# Point mutations in a nanobody against a cupin domain-containing protein

The surface that the starting nanobody (VHH) covered on its target, a cupin domain-containing protein, combined a strand near the C-terminus and the residues flanking it with a loop and strand residues from the N-terminal region. It offered backbone groups for hydrogen bonding, nonpolar side chains and several charges. All complex structures were predicted, and all effects on binding were computed from those models rather than measured.

Target sequence: MSTLPNTSQTPAGTKRGPAENFNGTAWVTMLAAANPTDCTVGDVTFEPGARNNWHSHPAGQLLVVTAGLGYYQEKGQPARQLRAGDAVSIAPGVVHWHGAAPDSLFTHLAINPNVSQGVADWLEPVTDEEYRAAQA

Starting nanobody: QVQLQESGGGLVQPGGSLRLSCAASGFTFSNVSMYWVRQAPEKGLEWVSTILMDGIYTYYKDSVKGRFTVSRDNAKNTLYLQMNSLKPEDAAQYYCARTDIADELLFYRGQGTQVTVSS

Backbone model:
């Protein structure tokens, strides 16, 4: 009857991003839980070529890149290349994706404020064509 | 605890229709976006549709646009997928799903309902 939750068990508190929302593999370690601040911090590493689906955050998100090379793209805008030291402030409701370059890991902090308002709304996968276009 | 229970699957001929339902409990249904995903043999899980919490904004995989309609009844805690003009490629186990409100890594699904389209 009930099926909860759909994550596979991982050692050492690191979890794989759900296959429904990622192309390729991303690994997430939660550094700070929502209680008491209503804010989460995840440490996220995308394997080379991996990216998430198009999505938005109802309360916004901050990305802080700590290692590697990746891309960030808002729907309808050109992609940005990101590297260690870069940060992106993602406004509430903005549809975007991010992920690793084809030949690099991509590691960032994900800081989600006000998660009691909902953390994410997931949409369609980023196609291979869209991903390749981000590299131009 | 989150519970999702899909129903309405079955065997249909190409061009036929089915309406899937998903009964939700254990959370405030009206506060979350809901999803339909599917899994066919030899394929991984595949996103089909998203509907936002108020039921107004809907999104579809390109191959089902114009044939599938997602809807929700927040008073009944129920998610629906109307599937028209079914094709053999639509045959799959269909799951309704949601993410956790605060942990985007937790993706809750039911046990699914099977849709079979005769060739």
């Amino acid at each position: 009857m009930s099926t909860l939750p759909n994550t596979s068990q991982t050692p050492a508190g690191t979890k794989r991003g759900p296959a429904e929302n990622f192309n390729g593999t991303a690994w997430v370690t939660m550094l700070a839980a929502a209680n008491p601040t209503d804010c989460t911090v995840g440490d996220v590493t995308f394997e080379p070529g991996a990216r998430n689906n198009w999505h938005s955050h109802p309360a916004g998100q901050l990305l802080v890149v700590t290692a590697g090379l990746g891309y960030y793209q808002e729907k309808g805008q050109p992609a940005r290349q990101l590297r260690a030291g870069d940060a992106v402030s993602i406004a509430p409701g903005v549809v975007h994706w991010h992920g690793a370059a084809p030949d690099s890991l991509f590691t960032h902090l994900a800081i989600n404020p006000n998660v009691s308002q909902g953390v994410a709304d997931w949409l369609e996968p980023v196609t291979d064509e869209e991903y390749r276009a981000a590299q131009a | 605890q989150v519970q999702l229970q899909e129903s309405g699957g079955g065997l249909v001929q190409p061009g036929g229709s089915l309406r899937l339902s998903c009964a939700a409990s254990g959370f405030t249904f009206s506060n979350v976006s809901m999803y339909w995903v599917r899994q066919a043999p030899e394929k991984g899980l595949e996103w089909v549709s998203t509907i936002l919490m108020d039921g107004i904004y809907t999104y579809y995989k390109d191959s089902v646009k114009g044939r599938f309609t997602v809807s929700r009844d927040n008073a009944k805690n129920t998610l629906y997928l109307q599937m028209n003009s079914l094709k053999p490629e639509d045959a799959a186990q269909y799951y309704c799903a949601r993410t956790d409100i605060a942990d985007e890594l937790l993706f809750y699904r039911g046990q699914g309902t099977q849709v079979t389209v005769s060739s």

Residues are numbered sequentially along each chain, not by an antibody scheme, and belong to the nanobody unless marked as the target's. Each mutant was compared with its parent, the best design at that point.

## I101L

The I101L mutant, altered in CDR3, underperformed the parent in silico. I101 had rested against target S116 and shared a backbone-to-backbone hydrogen bond with target V119, whereas the mutant could not be placed reliably on the target. Leucine matches isoleucine in size but branches farther from the backbone, so side-chain shape may have mattered to the loop.

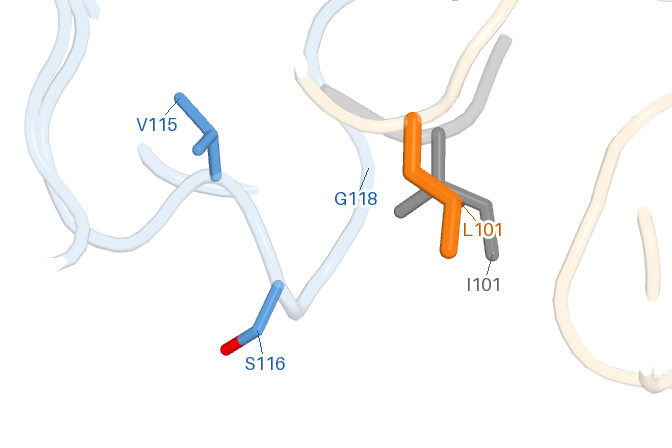
I101L beside target V115, S116 and G118, with the old side chain in gray, the new one in orange and target residues in blue. Dashes in these pictures mark polar contacts in a single prediction; only those that persist from model to model count as bonds in the text.

## S33H

Predicted binding was weaker with S33H in CDR1. The serine had formed a hydrogen bond to target D121, and no dependable binding mode emerged with histidine. An imidazole can also donate a hydrogen bond, but it was probably too bulky for a spot suited to a hydroxyl.

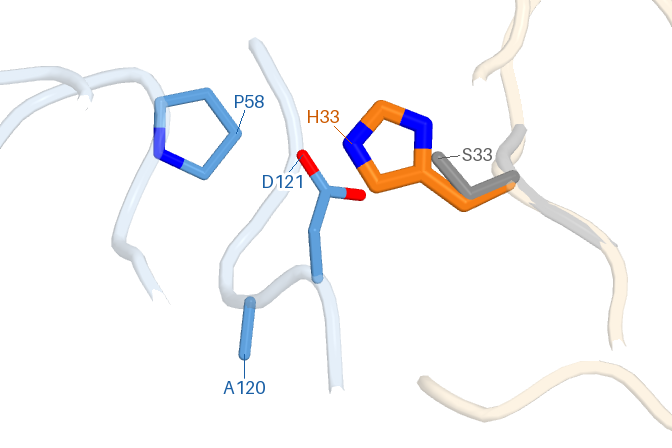
S33H laid onto the parent's pose, with target P58, A120 and D121.

## S33G

S33G also underperformed in silico. Glycine removed the hydroxyl that had bonded to target D121, and the modelled complex became uncertain. With both a larger and a smaller residue faring worse, the position appeared to favor a compact hydrogen-bond donor.

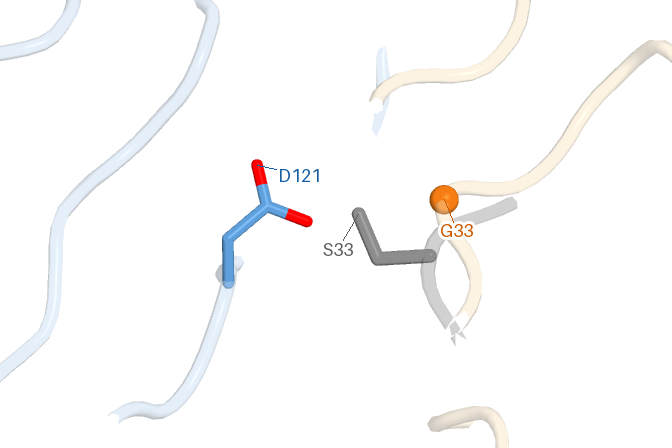
S33G with target D121.

## Y35I

The CDR1 mutation Y35I weakened predicted binding. Y35 had engaged target W122 in two ways, lying against it and hydrogen bonding to its backbone. Isoleucine lacks both the ring and the hydroxyl, which may explain why the mutant had no well-defined placement.

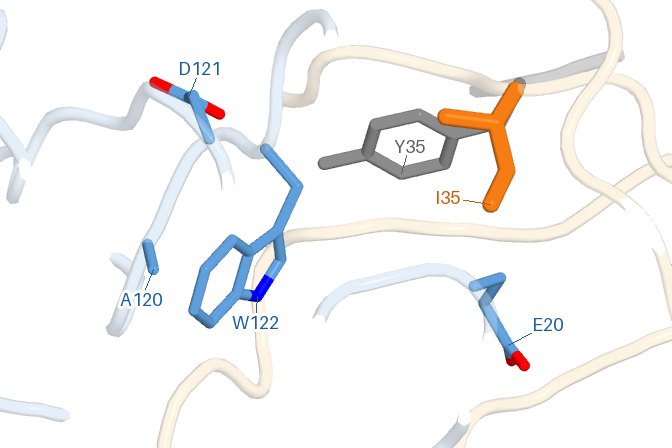
Y35I with target E20, A120, D121 and W122.

## Y35M

With Y35M, the nanobody again underperformed in silico. The tyrosine's contacts with target W122 gave way to a model too uncertain to interpret. Methionine is longer and more flexible than isoleucine, so nonpolar reach alone seemed insufficient here.

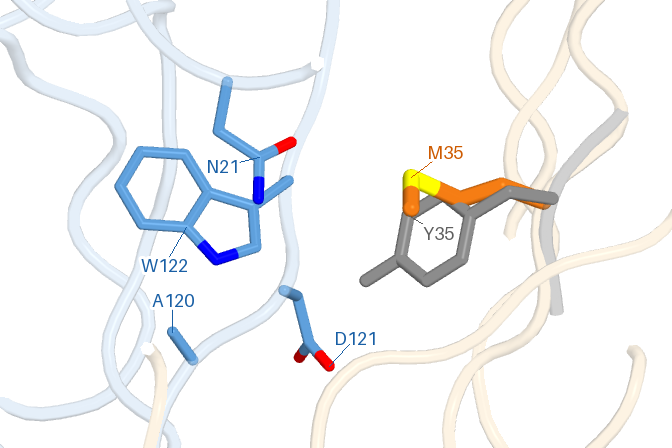
Y35M with target N21, A120, D121 and W122.

## V32F

V32F, in CDR1, outperformed the parent in silico and was carried forward. Neither valine nor phenylalanine touched the target consistently, but F107 in CDR3 gained a contact with target W122. The larger residue may have acted indirectly by adjusting how the loops packed, although the contacts did not establish a mechanism.

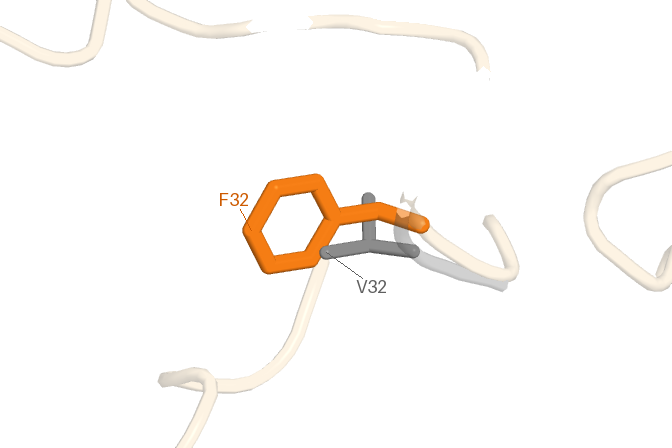
V32F, with no target residue near enough to be drawn.

## Y35M

Made in the parent carrying F32, Y35M gave far weaker predicted binding. The ring and hydroxyl that had engaged target W122 were again removed, and no reliable complex was obtained. The benefit of F32 evidently did not make the tyrosine dispensable.

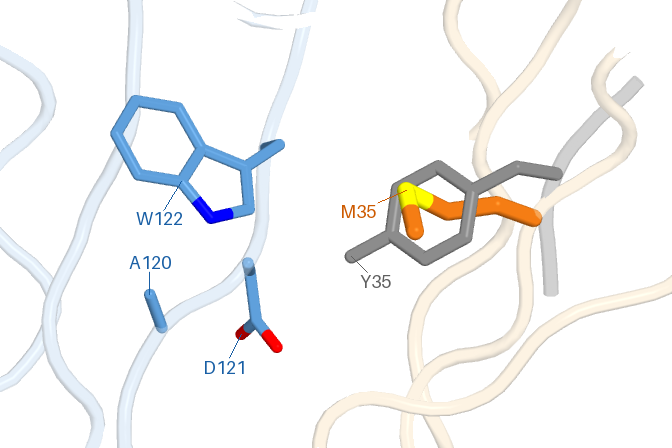
Y35M with target A120, D121 and W122.

## D103G

The CDR3 mutant D103G underperformed in silico by a wide margin. D103 had only grazed target K15, M30 and V119, yet the glycine mutant had no trustworthy pose. Such light contacts did not explain so large an effect. The loss of a negative charge near target K15 may have contributed, as may the backbone freedom that glycine adds to a loop.

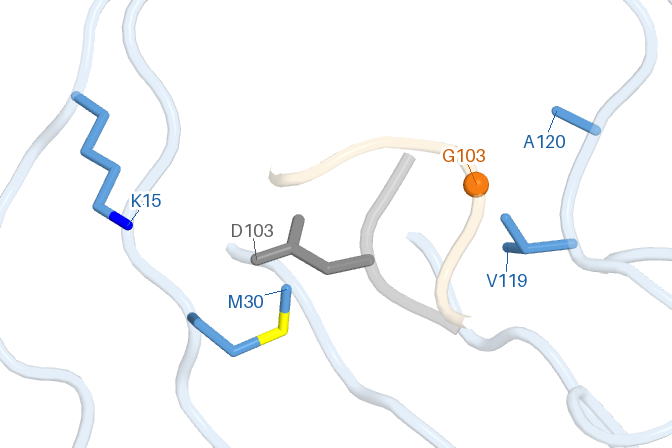
D103G laid onto the parent's pose, with target K15, M30, V119 and A120.

## F107K

Predicted binding was much weaker after F107K in CDR3. The phenyl ring had lain against target E20, N21 and W122, while the lysine mutant's position was unresolved. Lysine could in principle pair with target E20, but that possibility apparently did not offset the loss of a broad, flat packing surface.

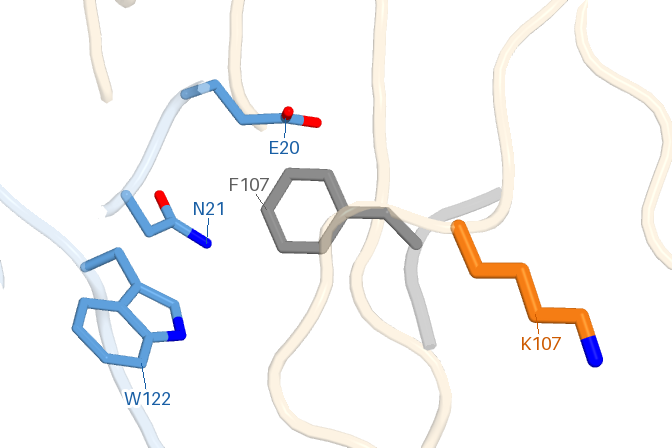
F107K laid onto the parent's pose, with target E20, N21 and W122.

## Y35A

Y35A greatly underperformed the parent in silico. A methyl group replaced the side chain that had packed and hydrogen bonded with target W122, and the prediction settled on no credible arrangement. Together with isoleucine and methionine, alanine pointed to a need for tyrosine, though none of them separated the role of the ring from that of the hydroxyl.

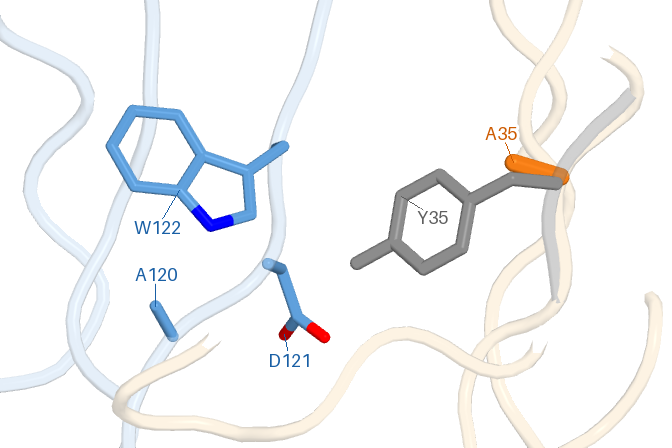
Y35A laid onto the parent's pose, with target A120, D121 and W122.

## F107N

The F107N mutation made predicted binding far weaker. Phenylalanine had covered target E20, N21 and W122, but no contacts could be assigned reliably to asparagine. A neutral polar residue thus fared poorly, as the charged one had, suggesting that nonpolar or aromatic bulk mattered despite the polar neighbors.

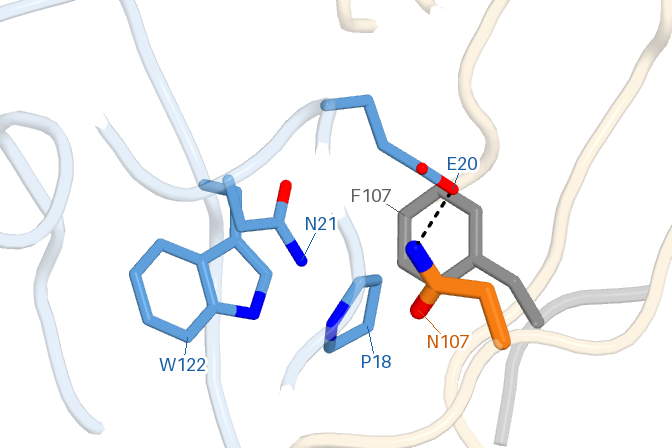
F107N with target P18, E20, N21 and W122.

## Y59I

In CDR2, Y59I underperformed heavily in silico. Y59 had leaned on target L123, and the mutant could not be positioned with confidence. Isoleucine kept the site hydrophobic, but its shorter, branched side chain presumably could not cover the leucine as the ring had.

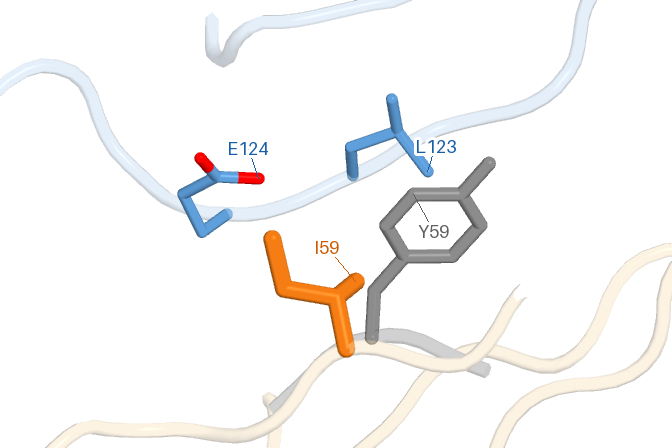
Y59I with target L123 and E124.

## M53K

Predicted binding was stronger with the CDR2 mutation M53K, which joined V32F in the parent. Methionine had made no persistent contact, and lysine only brushed target Q117, while F107 lost its contact with target E20. These changes did not readily account for the gain. Lysine may simply have been better suited to a polar rim of the interface.

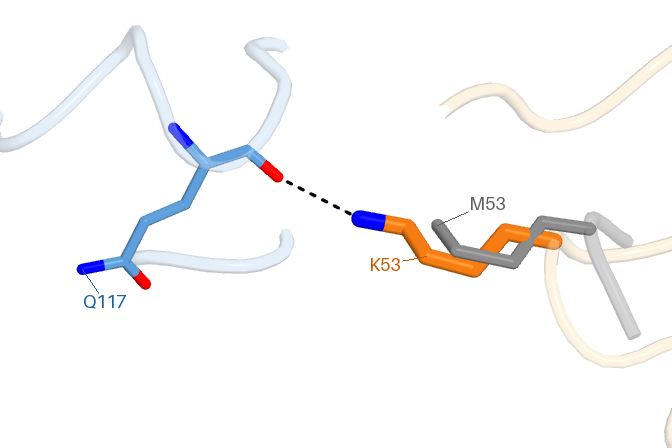
M53K with target Q117.

## Y59I

Introduced into the V32F+M53K parent, Y59I weakened predicted binding. This time the complex could be interpreted: isoleucine sat against target E124, whereas tyrosine had contacted target L123, and the backbone hydrogen bond between nanobody E104 and target W122 was lost. The penalty was smaller than before, but tyrosine was preferred in both parents, plausibly because its ring helped seat the nanobody along this strand.

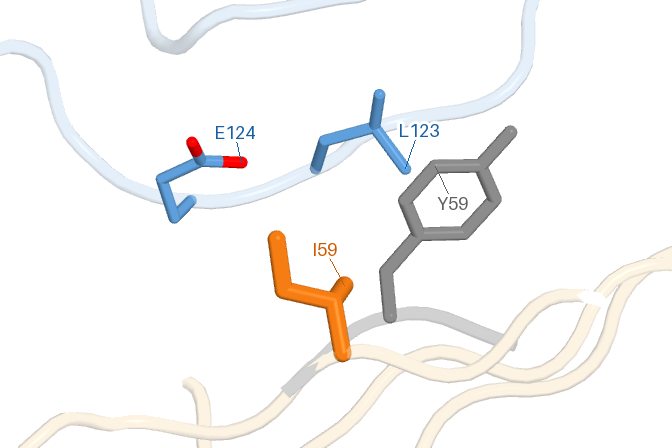
Y59I beside target L123 and E124.

## L105Y

The CDR3 mutant L105Y far outperformed the parent in silico and replaced it. In the parent, leucine had contacted target P18, F22 and V28. Tyrosine kept target F22 and V28, left P18, and reached the target's strand residues M30 and V44. Elsewhere, E104 gained a hydrogen bond to target Q61, and framework R109 regained the salt bridge with target E20 seen in the starting design. The larger aromatic side chain probably filled this hydrophobic patch more fully and may have helped align the polar contacts.

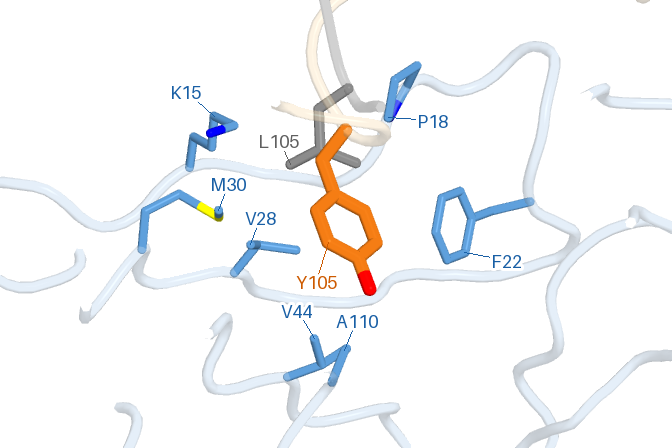
L105Y with target K15, P18, F22, V28, M30, V44 and A110.

## I101T

Predicted binding was essentially unchanged by I101T, and the parent was retained. Both isoleucine and threonine made only glancing contact with target V115 and V119. Threonine shares isoleucine's branching at the β-carbon, which might explain why it was tolerated when leucine was not. However, the two mutations were made in different parents, so that inference remained tentative.

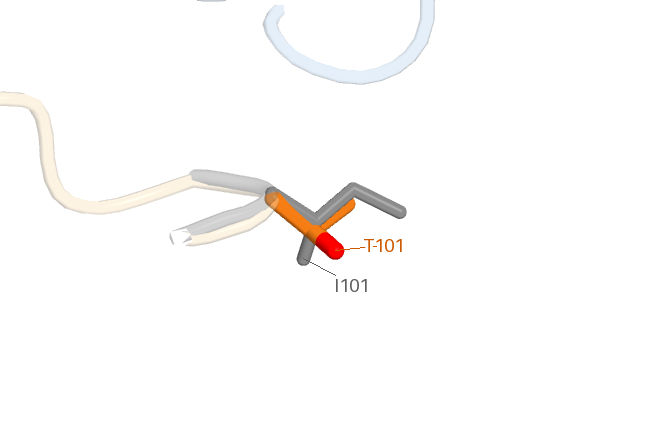
I101T, with no target residue near enough to be drawn.

## V32F+M53K+L105Y

The best design overall was V32F+M53K+L105Y. Its interface was modelled with confidence, and its predicted binding was far stronger than that of the starting nanobody.

Final nanobody: QVQLQESGGGLVQPGGSLRLSCAASGFTFSNFSMYWVRQAPEKGLEWVSTILKDGIYTYYKDSVKGRFTVSRDNAKNTLYLQMNSLKPEDAAQYYCARTDIADEYLFYRGQGTQVTVSS

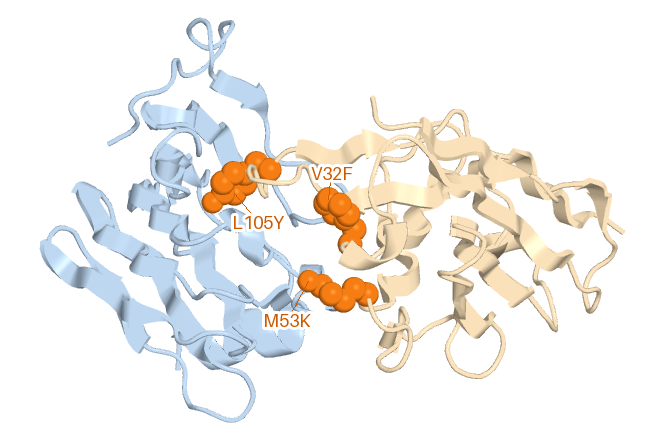
The whole V32F+M53K+L105Y complex, with the target in pale blue, the nanobody in pale orange and the mutated side chains as orange spheres.

The predictions favored a binder that met the target's D121 to P125 segment with both hydrogen bonds and aromatic packing. This meant a small hydroxyl at position 33 for target D121, tyrosine at 35 for target W122 and its backbone, and tyrosine at 59 for target L123. W47, T50 and L52 lined the same segment but were not varied.

In CDR3, the models preferred tyrosine to leucine at 105, over target F22, V28, M30 and V44, and phenylalanine at 107, against target E20, N21 and W122. Aspartate was favored over glycine at 103, where it formed a salt bridge with target K15 in the final complex. Further polar contacts, untested by mutation, linked E104 to target Q61 and N112, and R109 to target E20. Phenylalanine at 32 and lysine at 53 were favored despite little or no direct contact, and position 101 accepted isoleucine or threonine.

The predictions argued against replacing the rings at 35 and 59 with aliphatic side chains, placing lysine or asparagine at 107, introducing glycine at 33 or 103, enlarging position 33 to histidine, and using leucine at 101.